# Fitting a helical minibinder to an Actinomycetes methyltransferase

A phenylalanine on a loop of the target, an Actinomycetes methyltransferase, touches both helices of this 63-residue minibinder. Two tyrosines on a target helix make up more of the same aromatic site.

Target sequence: MVDISFLERTRAGYDRTAAGYADAFAGHLDDKPVDRAMLRAFADSVPAGWPVVDVGCGTGAATAILREYGAAVSGIDLSPNMIDQARRAWPSIDFTVGSMTALPLPDESVGGVCAWYSIIHVPDDALAGVFAEFRRVLIPGGVALAAFQVGDQPRHLTEAFGEHVDLVFERRRPDSVAESLGAAGLPVYAQLVRAPDDDGVESTPQGYLIARKPNRQQGVSP

Starting binder: MTEKAEKIIKKAEKVFKEFIEEQREEAKEEGLEGNEEVDKFFDELEIEMMFFIYHMGYEMGML

This is the structural model for those sequences.
Amino acid sequence: MVDISFLERTRAGYDRTAAGYADAFAGHLDDKPVDRAMLRAFADSVPAGWPVVDVGCGTGAATAILREYGAAVSGIDLSPNMIDQARRAWPSIDFTVGSMTALPLPDESVGGVCAWYSIIHVPDDALAGVFAEFRRVLIPGGVALAAFQVGDQPRHLTEAFGEHVDLVFERRRPDSVAESLGAAGLPVYAQLVRAPDDDGVESTPQGYLIARKPNRQQGVSP
Amino acid sequence: MTEKAEKIIKKAEKVFKEFIEEQREEAKEEGLEGNEEVDKFFDELEIEMMFFIYHMGYEMGML
């Protein structure tokens, strides 16, 4: 019979190890002025009083910066493990498990959607559906931010820890992402591309798009 | 991936791998070696570890 105490102790040790790794990188955006400027521009563009959702929030580093900039922000990530770490790091922010392909949010319920390096795992044939979900949950006049690695070809990781894996990292052209957003009814109003940081860590240029859901067409008064 | 980003990822892999190896030794000392439920638990934990490390790398722009 398995000793439940052993499994519980091992899980707790794993969680502490994961927390240590997450904590080491919790402030990684502190020294990225362009990244912070794009998050600030996005947060300031959200209609006053409306909530923001950070989709694919991971451990919550970008979510926390959005809150720092005054957003009423929550985070959603498909990984329960990421959500566990985000909740530990930022206990005052709401984080939930969910998929950006079917956001657990009502129609027109948020003023902003942030996808901070989270569309890189979305294959090309699913991206339109993800952007349709962004549009669905946004109010008219709401804004979306997408940040992603720039490139023409995916990176395919086939080995990790000496084991075979099959992980695909989409790298996209900013104009292709803008076209997809526009086709979903989220025309891009601002675009930025920056070179990799000179610290030797980033391997690609980085792309940032802010899109806006059109306001409802004003009816002509009789 | 840059050489520096690769070193960061490999260091994290080493830390988690050493943790898992220590816990497998503790399982052996507690008489749990060969237990199917314990083996499955470790297999799932290693998968979680892999996803966690590489998803963190994406959020930081390393991958």

All structures and outcomes here are computed, and none has been tested by experiment. Each step makes replacements in the incumbent, the best binder so far, and they carry forward only if they improve on it. Residues belong to the binder unless marked as the target's.

## The binder's ends and second helix

Step 1. What does E26Y/L63Y do to binding?

Result: It is predicted to impair it. Tyr26 settles against target Phe6 and Tyr63 reaches target Arg155, but Glu30 loses its salt bridge to target Arg9. The added packing apparently does not compensate, though neither replacement can be blamed alone.

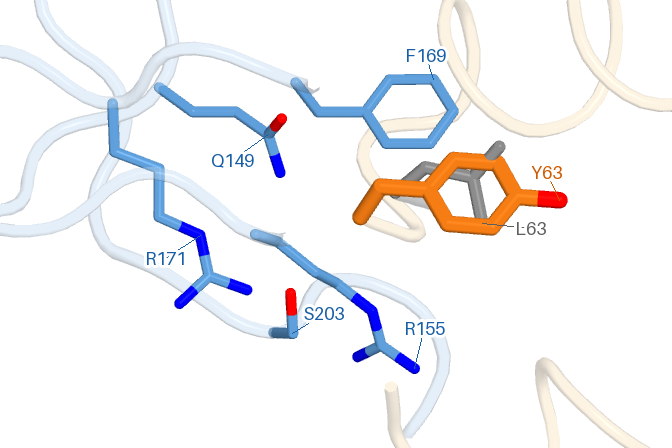
L63Y near target Arg155, Phe169 and Arg171, with the old side chain gray, the new one orange and target residues blue. The close-ups each come from a single predicted structure, whose polar contacts are dashed; some don't hold up in repeat predictions, and the text doesn't count them.

Step 2. How would a binder carrying F52Q/Y58N fare against the incumbent?

Result: Likely worse. Gln52 forms hydrogen bonds to target Ala18 and Asn81 but leaves target Gln85, while Asn58 loses target His121. The new polar bonds may be poor payment for an aromatic ring at 52.

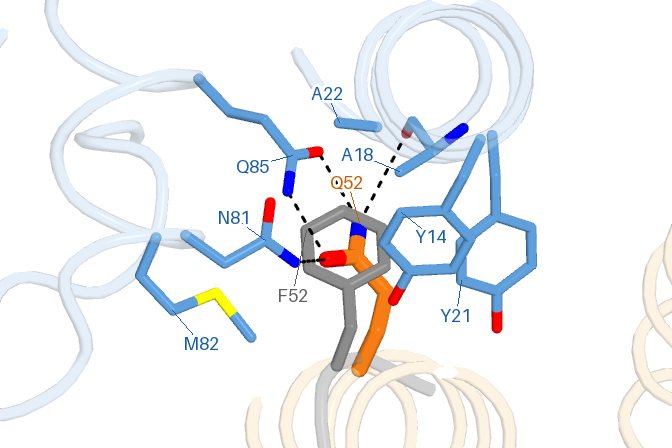
F52Q among target Ala18, Tyr21, Asn81, Met82 and Gln85.

Step 3. Is binding better after M50F/H55N, or not?

Result: Not better; it is predicted to be unchanged. Phe50 keeps the methionine's partners, target Ala160, Phe161 and Val165, and adds target Leu167. Asn55 meets target Met82 as histidine did.

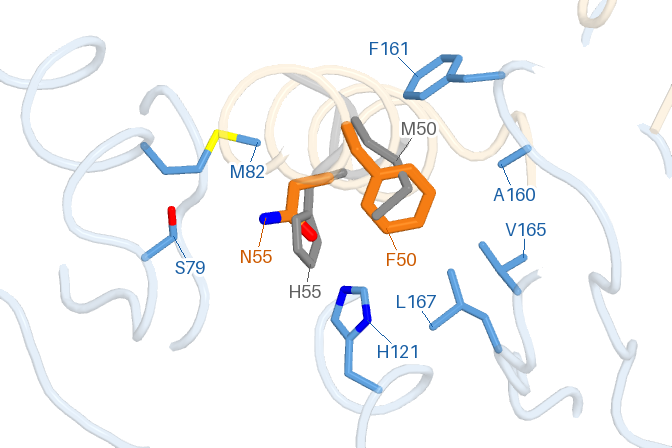
M50F/H55N with target Met82, Ala160, Phe161, Val165 and Leu167.

Step 4. Is the A5L variant better than the incumbent, worse, or the same?

Result: Worse, by prediction. Ala5 only grazes target Gly200 and Val201. Leucine presses on that valine, while Leu63 loses target Phe169, so the extra bulk may shift how the binder sits.

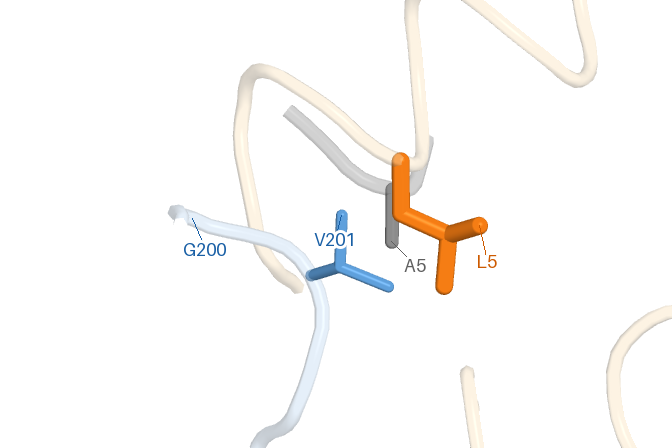
A5L beside target Gly200 and Val201.

Step 5. Does I8F/Y58Q reduce affinity?

Result: No, predicted affinity stays as it is. Phe8 retains target Phe25 and adds target Tyr21. Gln58 gives up target Phe169 but hydrogen-bonds to target His121 and the backbone of target Tyr117, so gains and losses may cancel.

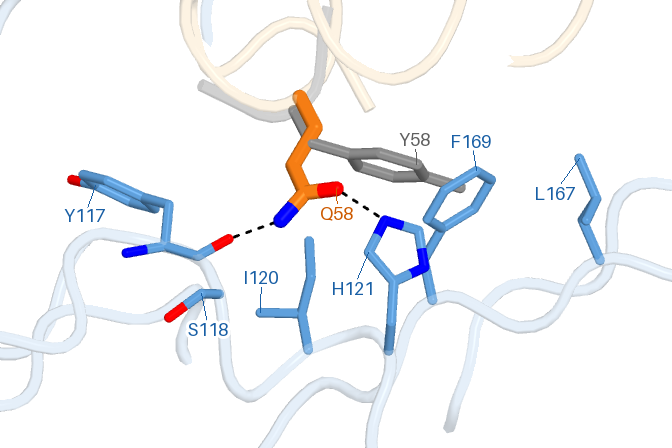
Y58Q with target Tyr117, Ile120, His121 and Phe169.

## The target's N-terminal helical face and the binder's tail

Step 6. What effect does Q23W/Y58V have on binding?

Result: None is predicted. Trp23 trades a hydrogen bond to target Thr10 for wider packing across target Phe6 and Arg9. Val58 still reaches target Ile120, His121 and Phe169, suggesting that this position needs no ring.

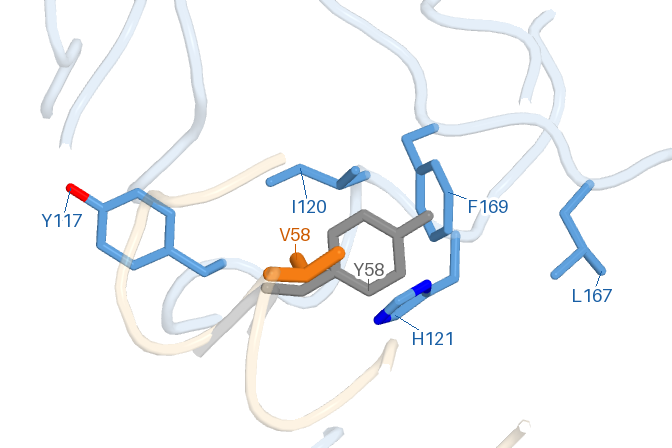
Y58V facing target Ile120, His121 and Phe169.

Step 7. Were the binder to carry F16I/Q23A, how would it compare?

Result: Likely worse than the incumbent. Phe16 lies along target Tyr14, Thr17, Ala18 and Tyr21, whereas isoleucine reaches only target Phe161. Ala23 also drops the hydrogen bond to target Thr10. Either loss could matter.

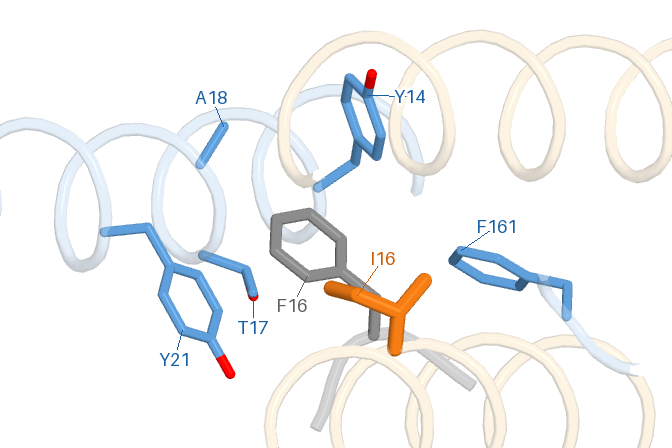
F16I with target Tyr14, Thr17, Ala18, Tyr21 and Phe161.

Step 8. Does L63F make binding better, or not?

Result: No, modelled binding is unchanged. Like leucine, phenylalanine rests on target Phe169 and bonds to target Arg171 through its own backbone, so the ring seems to offer nothing extra.

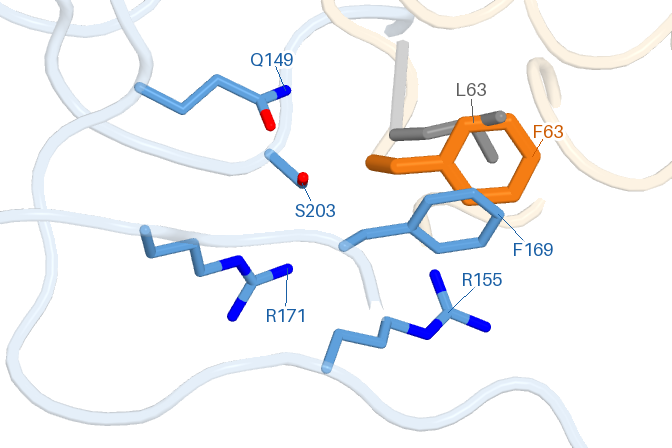
L63F beside target Phe169 and Arg171.

Step 9. Is E48L/M62Y better, worse, or the same for binding?

Result: Worse, as computed. Leu48 cannot keep the glutamate's salt bridge to target Arg11. Tyr62 adds target Phe25, but neighbouring Leu63 slips off target Phe169. The lost charge pair is a plausible cause, though it is not isolated.

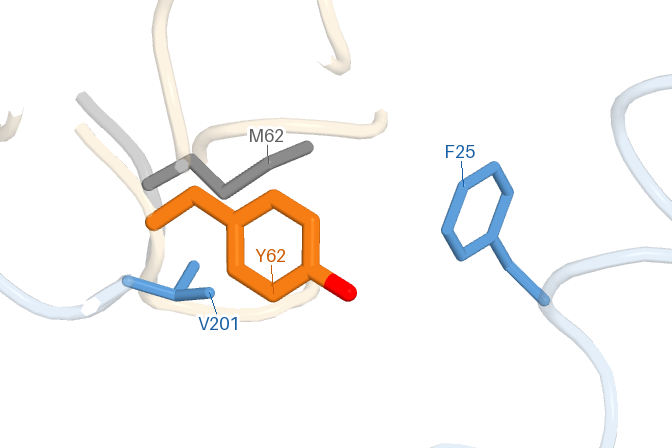
M62Y with target Phe25 and Val201.

## The glycine-rich loop and the aromatic core

Step 10. Does F42L/E59R lower affinity?

Result: No, it raises predicted affinity, and this variant becomes the incumbent. Glu59 was bonded to target His28 and Thr59; arginine instead bonds to the backbone of target Gly56, Cys57 and Trp116. Backbone carbonyls suit a hydrogen-bond donor, which may explain the gain. Leu42, whose share is unknown, releases target Phe6 as Val38 picks it up.

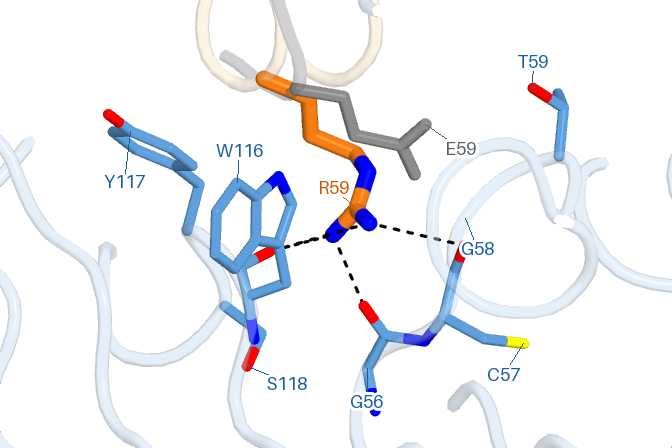
E59R among target Gly56, Cys57, Gly58, Thr59 and Trp116.

Step 11. What does I53Y/Y58L do to binding?

Result: It is predicted to impair it severely. Ile53 spans target Tyr21 and Phe161. Tyr53 loses the latter and its backbone hydrogen bond to the former, while Phe16 leaves target Tyr14 and Ala18, suggesting a crowded core. Leu58 also gives up target Ile120 and Gln149.

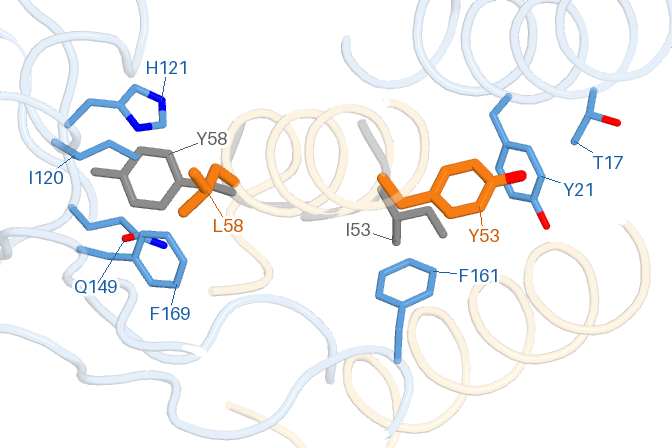
I53Y/Y58L with target Tyr21, Ile120, Phe161 and Phe169.

Step 12. How would F16H/I53L fare relative to the incumbent?

Result: Likely far worse. The more polar His16 no longer covers target Tyr14 and Ala18, and Leu53 keeps target Phe161 but loses target Tyr21. Together they appear to loosen the hold on the same target helix.

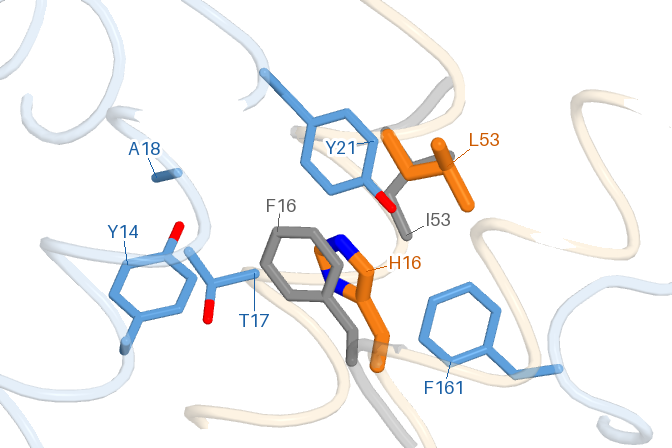
F16H/I53L among target Tyr14, Ala18, Tyr21 and Phe161.

Step 13. Is binding better after M49A, or not?

Result: Better, by prediction, and Ala49 joins the incumbent. Alanine still touches target Phe161, and the backbones of residues 48 and 49 regain hydrogen bonds to target Tyr14 that were lost in step 10. A small side chain probably lets that tyrosine approach the helix.

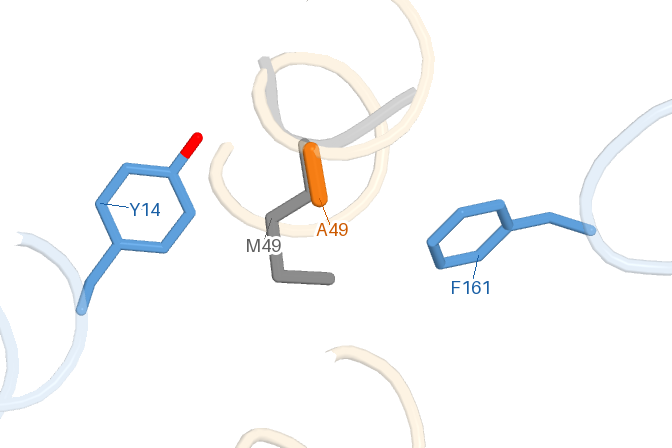
M49A with target Tyr14 and Phe161.

## The target loops around the binder's C-terminal half

Step 14. Is E46I/L63S better than the incumbent, worse, or the same?

Result: Worse, as modelled. Position 46 stays at the fringe. Ser63 gains hydrogen bonds to target Ser203, Thr204 and Gln206, while Thr2 loses target Gly200. The contacts do not readily explain the decline.

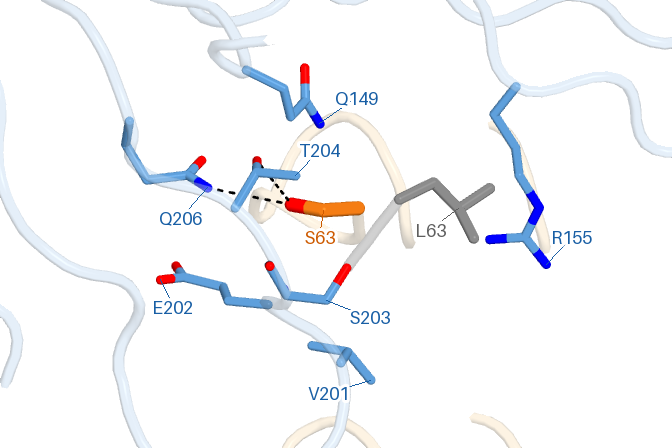
L63S near target Val201, Ser203, Thr204 and Gln206.

Step 15. Does I53V/Y58A reduce affinity?

Result: No, predicted affinity rises, and both replacements carry forward. Val53 preserves the contacts with target Tyr21 and Phe161, while Ala58 sheds target Ile120 and His121 but keeps target Phe169. Tyr54 now reaches target Phe161, and Gly61 makes a backbone hydrogen bond with target Ser203. The smaller pair may let the helix seat more closely.

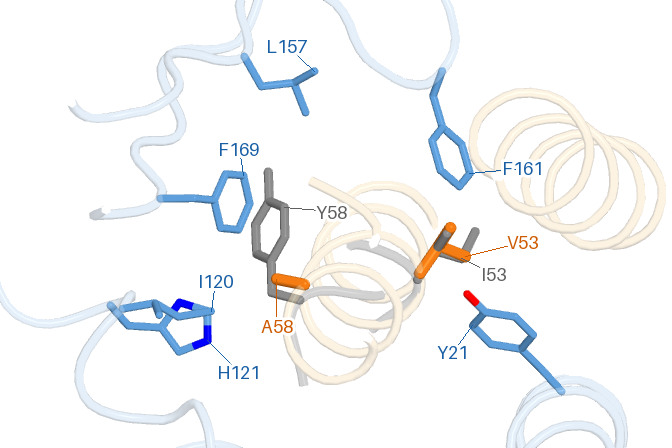
I53V/Y58A with target Tyr21, Ile120, His121, Phe161 and Phe169.

## The contact face of the second helix

Step 16. What effect does A49V have on binding?

Result: A large loss is predicted. Valine still touches target Tyr14 and Phe161, but its backbone loses the hydrogen bond to that tyrosine. A side chain branched so near the backbone probably obstructs the close fit.

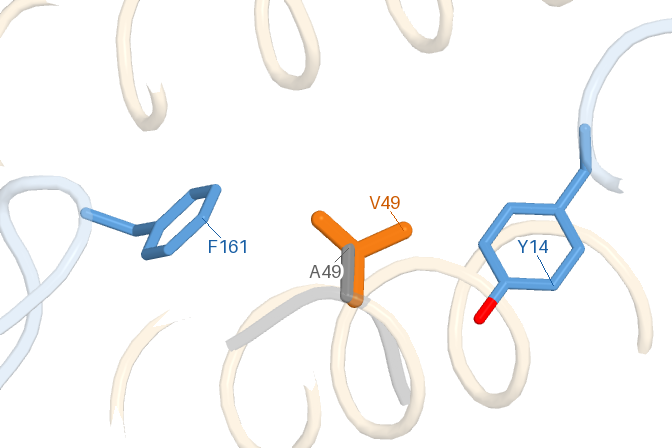
A49V beside target Tyr14 and Phe161.

Step 17. Were the binder to carry R59Q, how would it fare?

Result: Likely on par with the incumbent, which keeps Arg59. Glutamine loses target Cys57 and Gly58 but still bonds to the backbone of target Gly56 and Trp116. Donating hydrogen bonds thus seems to matter more than positive charge.

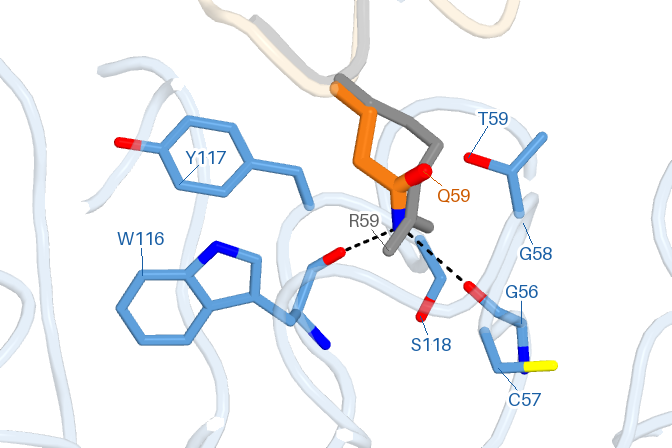
R59Q among target Gly56, Cys57, Gly58 and Trp116.

Step 18. Does T2I/F52L make binding better, or not?

Result: No, it is predicted to be worse. Ile2 lacks the threonine's hydrogen bonds to the backbone of target Gly200 and Val201. Leu52 falls short of target Thr59, Asn81 and Gln85, which the ring reached. Either replacement could be responsible.

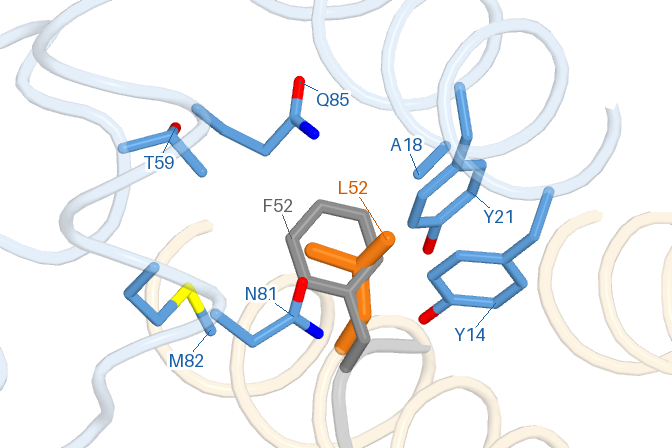
F52L with target Tyr21, Thr59, Asn81, Met82 and Gln85.

## The whole interface

The best design carries F42L/M49A/I53V/Y58A/E59R. It is predicted to bind far better than the start, and its interface is modelled with confidence.

Final binder: MTEKAEKIIKKAEKVFKEFIEEQREEAKEEGLEGNEEVDKFLDELEIEAMFFVYHMGARMGML

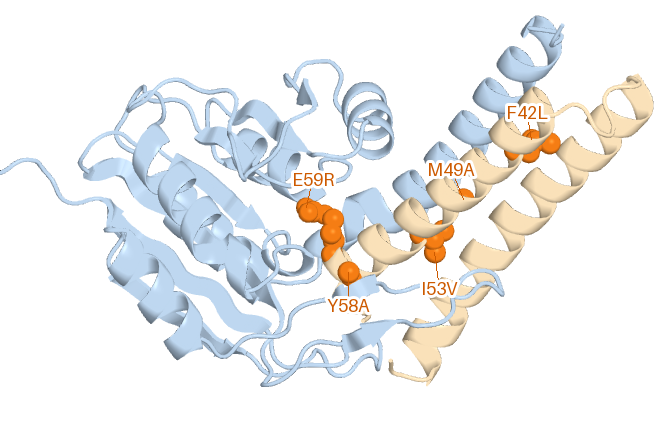
The final complex, with the target pale blue, the binder pale orange and side chains that differ from the start as orange spheres.

The predictions favor a close hydrophobic fit around target Tyr14, Tyr21 and Phe161. Alanine at 49 has the clearest support, outranking both methionine and valine in single replacements. Paired replacements point to phenylalanines at 16 and 52, and to a compact Val53 alongside Ala58.

At 59 the predictions favor a donor, arginine or glutamine, for the target backbone at Gly56 and Trp116. More tentatively, they favor keeping the hydrogen bonds of Thr2, the salt bridge from Glu48 to target Arg11, and leucine or phenylalanine at 63. They disfavor added bulk at 5 and 49, and probably tyrosine or leucine at 53. Extra contacts at the edges are no sure route to stronger predicted binding.